# Mutating a minibinder against a Paenibacillus DUF2524 family protein

The target was a DUF2524 family protein from Paenibacillus.

Target sequence: MKNHLQEIASELDNTANFIEAAVETLSDIEIEFGHLREGMDTAVFRGEQQFYYREHHRQVRLLSHLMRHVLDELRGSSEKASELTQTLFKTVREESEATSA

Starting minibinder: RRRRRAFRRLLARLRARGGRAGRYMARLFRIFFEEFLPSGSERYFRLFLRLARRQIRQAARTDPALAALYEAIRDAAIRLYREARR

Here is the predicted structure of the unmutated complex.
């Protein structure tokens, strides 16, 4: 019983670390999107957008892939957290029933 | 030449070994390697390094062999980036 609760706690800690890493990557995306927007604004202001379009398009593609990665990690972490929560409720209930006998 | 081929082999191992997440990361690392690292951009190279570090950290908690694979990919990319800057 004690080892089972420790396993759940360890898995929950690991899940929290995945979420934190995903948030850090999301912060990188925000920063890089800001740089992209500024570059596009400058190119349009100067009438140079046709010279930079391919470069900006590559950056959009990269950010799109990063966003999908973050979304997938967060979705998986959310599902795992729900699973662990239900396992924890079951474990606590079983522990309570065992000590009440 | 040979380093590029070795790098691609590491990405193939990641796709086979790392499941769905590994396939996503292999595609992302390939994009960095083929589309951004030749430009010599230090900003994108630093972004690549941050992503690799996060993957190493996460994998090391539960799958040290996978962490070592990510480390090998990071190190190979560092060598290729340094060569491209010469």
């Amino acid at each position: 019983m004690k080892n089972h609760l420790q396993e759940i706690a360890s898995e929950l800690d690991n899940t929290a670390n995945f979420i934190e890493a995903a948030v850090e990557t999301l912060s990188d995306i925000e920063i890089e999107f800001g740089h992209l927007r500024e570059g596009m604004d400058t190119a349009v202001f100067r009438g140079e957008q046709q010279f930079y379009y391919r470069e900006h398009h590559r950056q959009v593609r990269l950010l799109s892939h990063l966003m999908r990665h973050v979304l997938d990690e967060l979705r998986g972490s959310s599902e795992k957290a729900s699973e662990l929560t239900q396992t924890l409720f079951k474990t606590v209930r079983e522990e309570s029933e065992a000590t009440s006998a | 030449r040979r380093r590029r081929r070795a790098f691609r082999r590491l990405l193939a191992r990641l796709r086979a070994r790392g499941g769905r997440a590994g396939r996503y990361m292999a595609r992302l690392f390939r994009i960095f390697f083929e589309e951004f690292l030749p430009s010599g951009s230090e900003r994108y190279f630093r972004l690549f390094l941050r992503l690799a570090r996060r993957q190493i950290r996460q994998a090391a908690r539960t799958d040290p062999a996978l962490a070592a694979l990510y480390e090998a990919i990071r190190d190979a990319a560092i060598r290729l980036y340094r060569e491209a800057r010469r």

All structures here were computed, and every judgment about binding came from scoring a predicted interface, not from a measurement.

1. F32L+E35K was strongly disfavored by the calculation against the starting design, which remained the template, the running best on which each variant was built. Both sites lay on the binder's second helix. E35 had formed a salt bridge with target R61; the lysine paired with target E55 instead, but brought its positive charge close to target R58. L32 still met target L62, while binder F36 lost its contacts with target R58, Q59 and L62. Repulsion and looser packing could both have contributed.

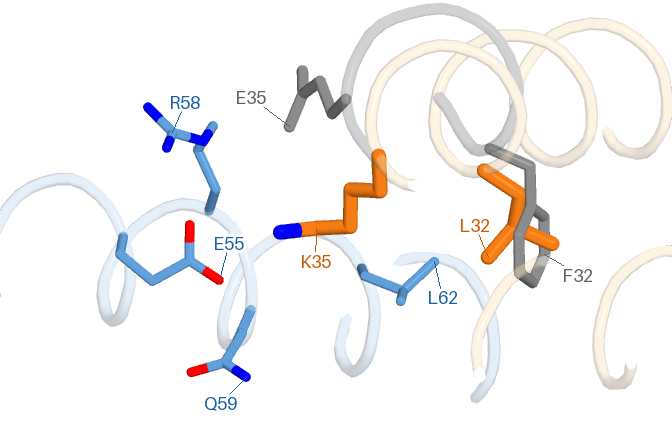
E35K and F32L near target E55, R58, Q59 and L62, with the old binder laid onto the new pose; in the close-ups, old side chains are gray, new ones orange and target residues blue. Only one of the repeated predictions is pictured each time, with dashes for its possible hydrogen bonds; the discussion ignores those that don't recur across predictions.

2. With Y24L+S39T, both on the second helix, the modelled interface improved. The leucine lay against target R68 and D72 as the tyrosine had, so the ring and hydroxyl appeared dispensable. Position 39 made no lasting contact as either serine or threonine, and binder R61 lost its contact with target N17. These contacts did not explain the gain. Both mutations were carried forward in the new template.

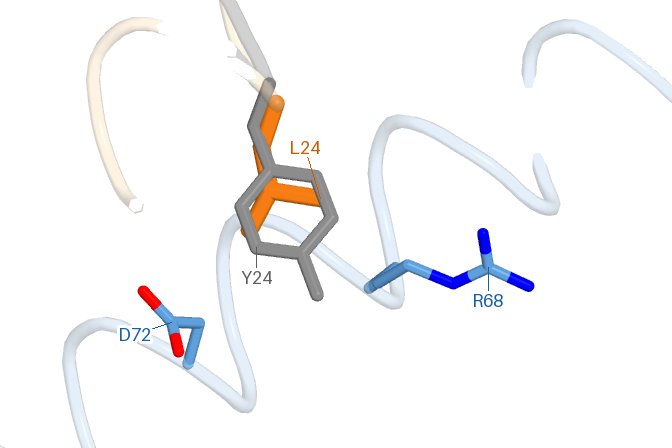
Y24L beside target R68 and D72.

3. L24K+R43L+R54K+Q58M gave a large predicted loss. K24 only grazed target D72. On the binder's third helix, L43 gave up the arginine's salt bridge to target E32, and K54 kept a hydrogen bond to target T25 but neither of the bridges to E24 and D28. M58 stayed on target F18, exchanging A21 for N17. Further off, binder R20 lost target D72, and binder R27 and L28 left target H65. Weaker pairing with the target's acidic residues was a plausible cause, though no single mutation could be blamed.

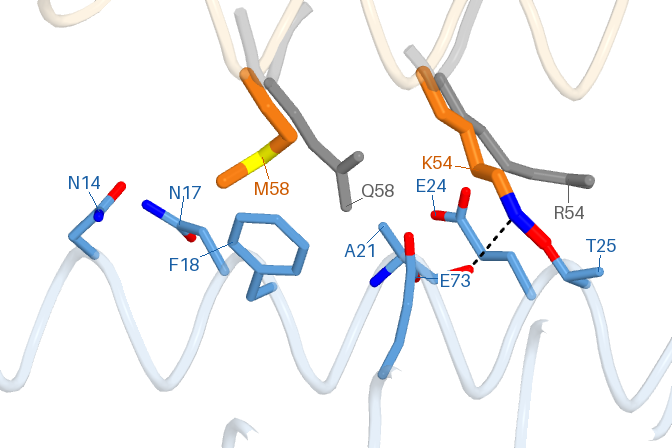
R54K and Q58M with target N14, N17, F18, A21, E24, T25 and E73.

4. By the model, E35Q+I56R+Q58A+P64A was much less likely to bind than the template. Q35 only brushed target R58 and R61, and the short A58 reached target F18 but no longer A21. Positions 56 and 64, on the third and fourth helices, had no persistent target contact before or after, so any effect of theirs was presumably indirect. The hydrogen bonds from binder Y44 to target Q59 and from binder R61 to target N14 also disappeared, leaving the interface thinner at both ends.

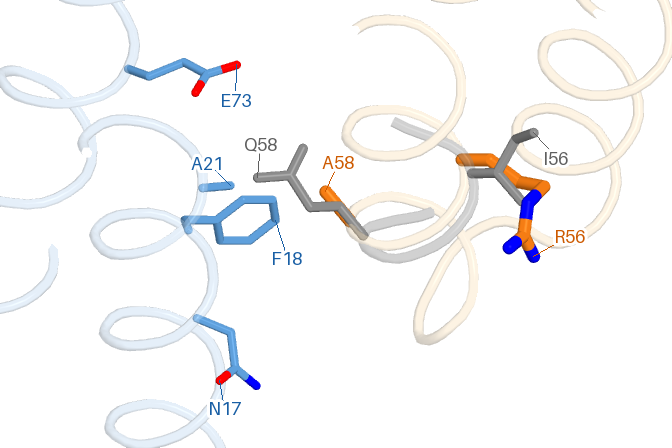
Q58A and I56R with target N17, F18, A21 and E73.

5. R27Q+E35Q left the modelled interface about as good as before, and the template was kept. Binder R27 had rested on target H65, close to the similarly charged target R68; glutamine touched both only lightly. Q35 still lay against target R58 but could not form the salt bridge to target R61. That bridge was therefore dispensable in this combination, although relief of repulsion at position 27 may have offset its loss.

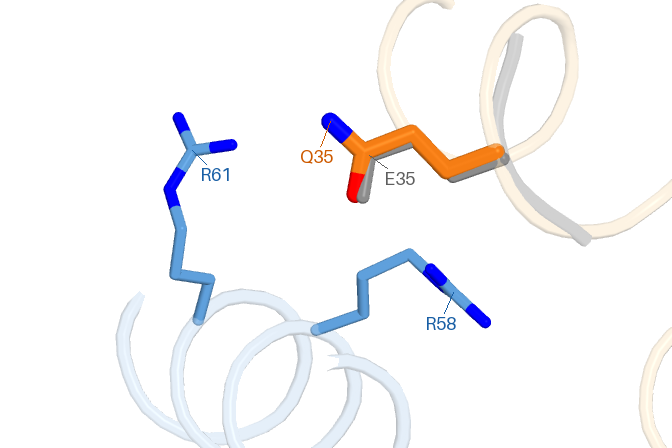
E35Q next to target R58 and R61.

6. The calculation strongly disfavored L28K+R54W and could not place the binder reliably, so there were no new contacts to read. In the template, binder L28 sat against target H65 and L66, an awkward spot for a charged amine. Binder R54 bridged target E24 and D28 and hydrogen-bonded to T25, a network that a bulky, neutral tryptophan could hardly reproduce. Either mutation might have been enough.

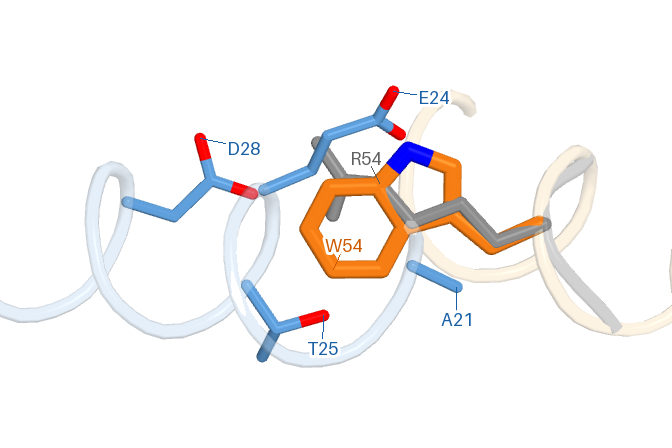
R54W with target A21, E24, T25 and D28, the variant laid onto the earlier design's pose.

7. A21V+F36M+R54M+R61Q brought a large predicted loss, with no dependable binding mode. Binder A21, on the second helix, had only skimmed target D72, whereas binder F36 had covered target R58, Q59 and L62. Methionine would replace that flat ring with a flexible chain. The other two mutations removed the charges that had paired binder R54 with target E24 and D28, and binder R61 with target D13. Too much changed to single out one cause.

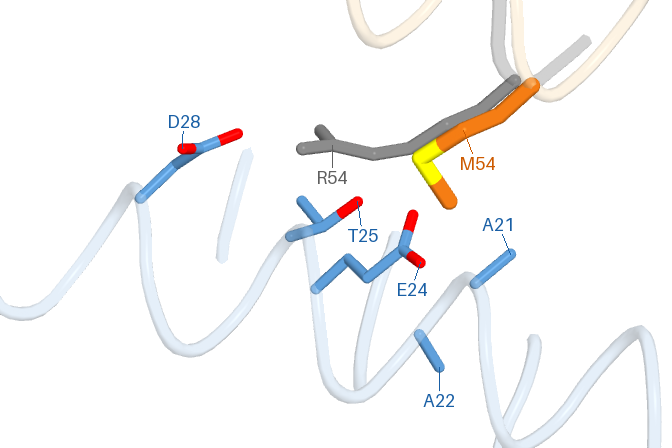
R54M among target A21, A22, E24, T25 and D28, the variant laid onto the earlier design's pose.

8. For A21L+Y44S+R54M+Q58L the modelled interface deteriorated sharply, and the docking was again uncertain. Serine was probably too short to match binder Y44, which had hydrogen-bonded to target Q59 and leaned on L62. Leucines replaced the peripheral binder A21 and binder Q58, which had lain on target F18 and A21. Every variant so far that lacked R54 had fared badly, suggesting that its polar network mattered, though it was never mutated alone.

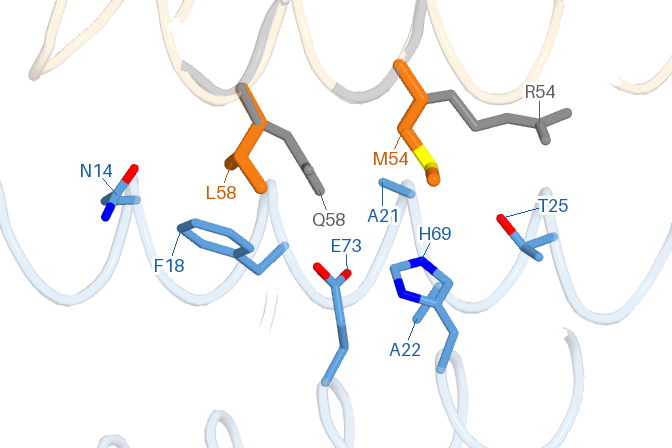
R54M and Q58L with target N14, F18, A21, A22, T25, H69 and E73, the variant laid onto the earlier design's pose.

9. R20Y+L28M+E35D+R57Q was far less likely to bind, by the model. Y20 lay against target D72 in place of a salt bridge, and Q57 lost the arginine's faint contact with target E24. Yet M28 kept target H65 and L66 and added H69, while D35 retained the bridge to target R61 and gained a backbone hydrogen bond with R58. Nearby, binder L24 moved from target D72 to H69, and binder I31 left target H65. These modest rearrangements did not account for the size of the loss.

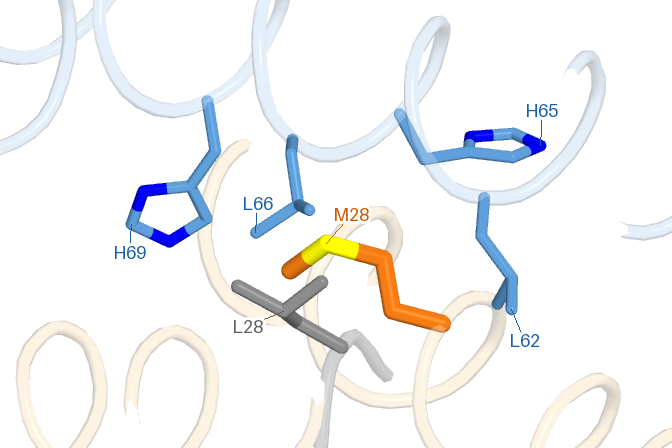
L28M with target L62, H65, L66 and H69.

10. A large predicted loss followed E35W+L47H, and the binder found no trustworthy position. Tryptophan put a large neutral ring where the glutamate had met target R58 and R61. Binder L47, on the third helix, had fitted against target D28 and E32, and a rigid, polar histidine may have suited that space poorly. Since E35Q had been tolerated in variant 5, losing the charge at 35 seemed an insufficient explanation.

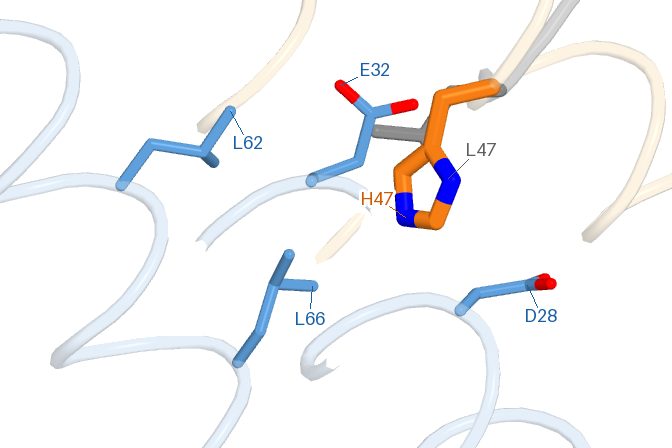
L47H with target D28, E32, L62 and L66.

11. A21V+F36Y+R43E+L47I was heavily disfavored by the calculation, which produced no convincing complex. R43E reversed the charge of a binder residue that had bridged target E32 and rested on H35, so repulsion was the obvious suspect. The other mutations were subtler: more bulk near target D72, a hydroxyl on the ring that covered target R58, Q59 and L62, and an altered branch point against target D28 and E32. None could be cleared.

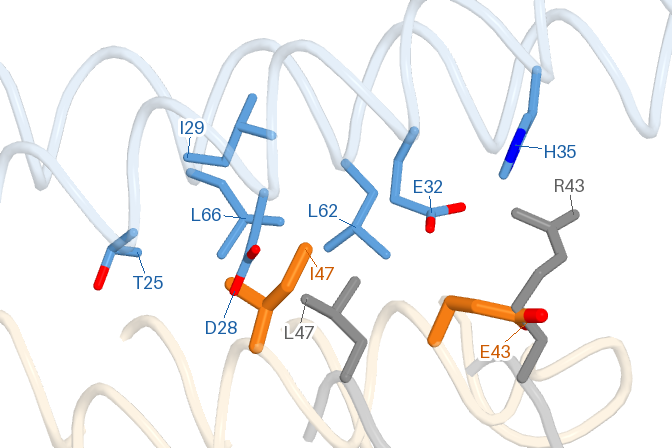
L47I and R43E with target T25, D28, I29, E32, H35, L62 and L66, the variant laid onto the earlier design's pose.

12. The modelled interface deteriorated with F32V+E35W, though less severely. Valine scarcely reached target L62, which the phenylalanine had contacted fully. W35 lay along target R58 and R61 without a salt bridge, and binder L47 and Q58 lost target E32 and A21, respectively. Tryptophan could thus be accommodated at 35, which cast more suspicion on L47H in variant 10. Both variants that shrank F32 had lost ground, consistent with a need for a large side chain there.

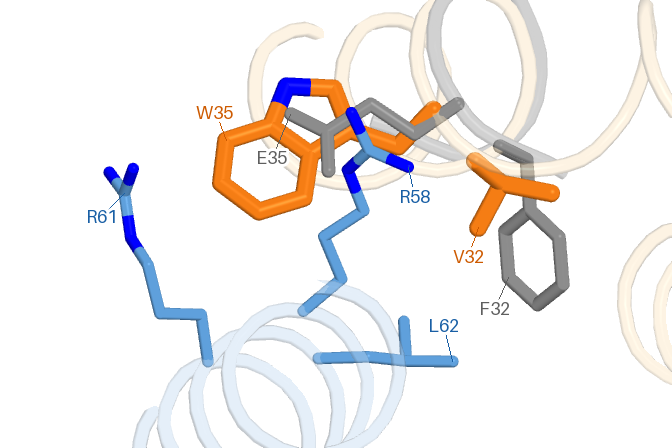
E35W and F32V against target R58, R61 and L62.

13. R20L+Q55L+Q58V+R61L yielded a predicted gain. On the third helix, V58 settled against target N17 and F18, where glutamine had met F18 and A21. L61 lay on target N14 and N17, giving up the arginine's salt bridge to D13 and hydrogen bond to N14. L55 remained a marginal neighbor of target H69. L20 made no lasting contact, losing both the bridge to target D72 and the unfavorable proximity to R75, and binder L24 also left D72. Nonpolar packing around target F18 may have outweighed the lost polar contacts, but the four mutations were not separated. All passed into the new template.

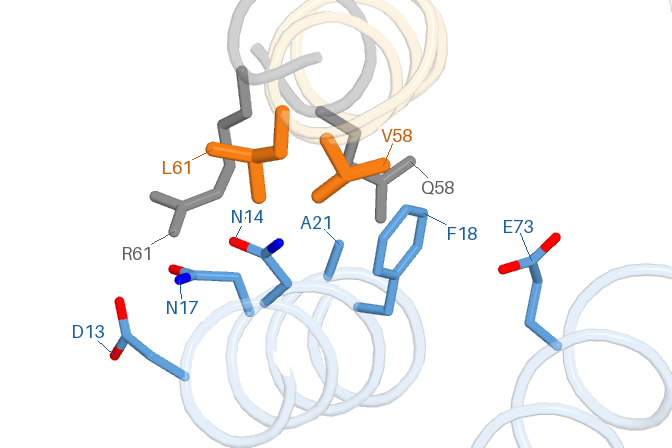
Q58V and R61L with target D13, N14, N17, F18, A21 and E73.

14. Against this template, E35Q+A59V was strongly disfavored by the calculation, and its placement was unreliable. E35Q again removed the charge facing target R61, a change tolerated earlier, though with a different partner and template. Binder A59, on the third helix, had made no regular target contact. A bulkier, β-branched valine there might have disturbed the binder's own helix packing, but the contacts could not settle this.

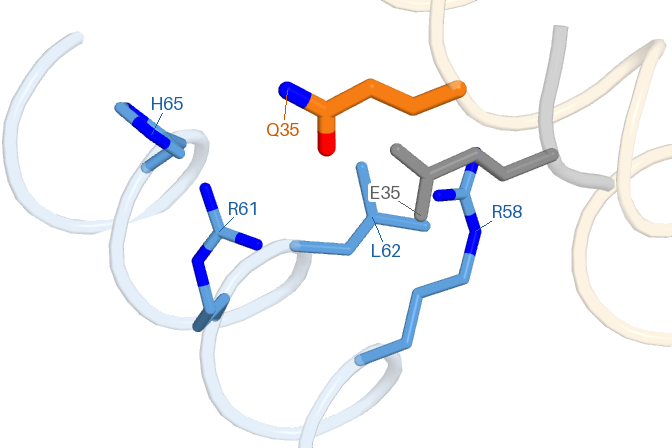
E35Q with target R58, R61, L62 and H65.

15. The model rated R27W+F36I+L47N+V58F much less likely to bind and offered no credible pose. Large rings replaced binder R27, against target H65, and the compact V58, against target N17 and F18, and may have crowded those sites. F36I removed the ring covering target R58, Q59 and L62, while L47N put a polar amide against target D28 and E32. As in the earlier variants that altered F36 or L47, the docking was lost, with several possible culprits.

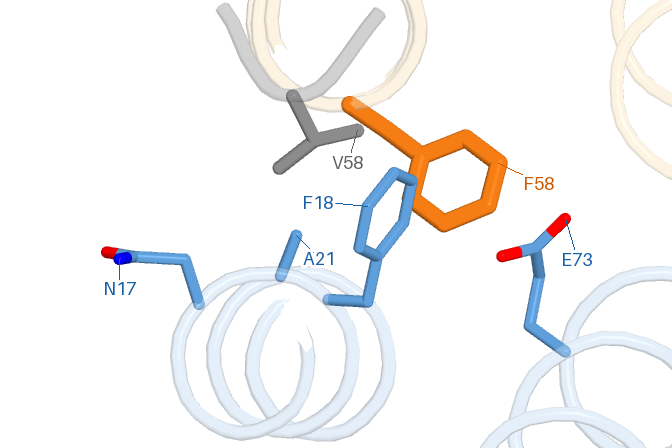
V58F with target N17, F18, A21 and E73, the variant laid onto the earlier design's pose.

16. L51I+A59V, both on the third helix, resulted in a large predicted loss. Locally the contacts grew: I51 pressed on target T25 and L66, which leucine had only grazed, and V59 brushed target F18. But the binder shifted. Its L20, A21 and L24 picked up target G76, F18 and H69, respectively, while its M25 left H69 and its R27 and L28 left H65. The new contacts apparently did not make up for the old ones. A59V had now appeared in two poor variants, making it a suspect without proving the case.

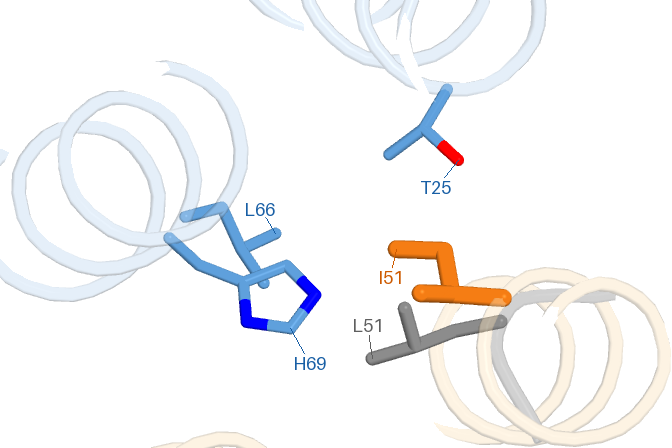
L51I with target T25, L66 and H69.

The best design was variant 13, carrying R20L+Y24L+S39T+Q55L+Q58V+R61L relative to the start. It was strongly favored over the starting design by the calculation, and its interface was predicted with confidence.

Final sequence: RRRRRAFRRLLARLRARGGLAGRLMARLFRIFFEEFLPTGSERYFRLFLRLARRLIRVAALTDPALAALYEAIRDAAIRLYREARR

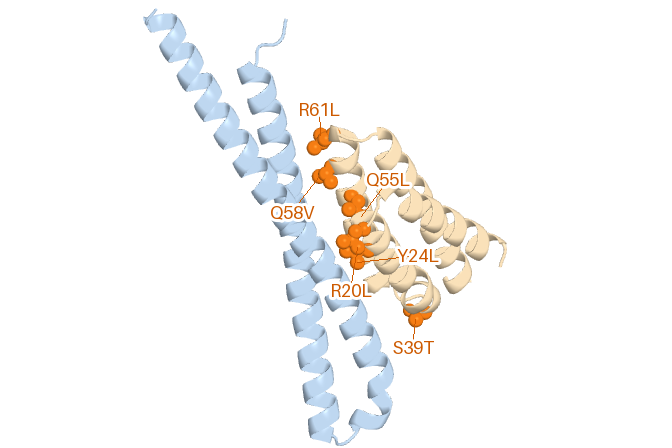
The whole final complex, with the target pale blue, the binder pale orange and the side chains that differ from the start as orange spheres.

The predictions favored a binder that met this helical target with two helices, one largely hydrophobic at the interface and the other supplying positive charges. On the second helix, M25, L28, I31, F32 and F36 covered the target's L62, H65, L66 and H69, with the two phenylalanines on L62. On the third, Y44 hydrogen-bonded to target Q59, L47 lay against target D28 and E32, and R43, R50, R54 and R57 paired with the acidic stripe of target E32, D28 and E24. Near target N14, N17 and F18, the best design placed nonpolar V58 and L61 alongside T62. Binder E35 suited target R58 and R61, though glutamine was tolerated once, and the outlying salt bridges to target D13 and D72 could be given up.

The predictions went against variants that replaced binder R54, F36 or L47, shrank F32 or Y44, put lysine at 28 or 35, removed the positive charge at 43, or enlarged A21 or A59. Since every variant combined mutations, these were patterns across the run and not isolated effects. Overall, the model favored keeping the central aromatic packing and arginine network intact while making the edges of the interface more nonpolar.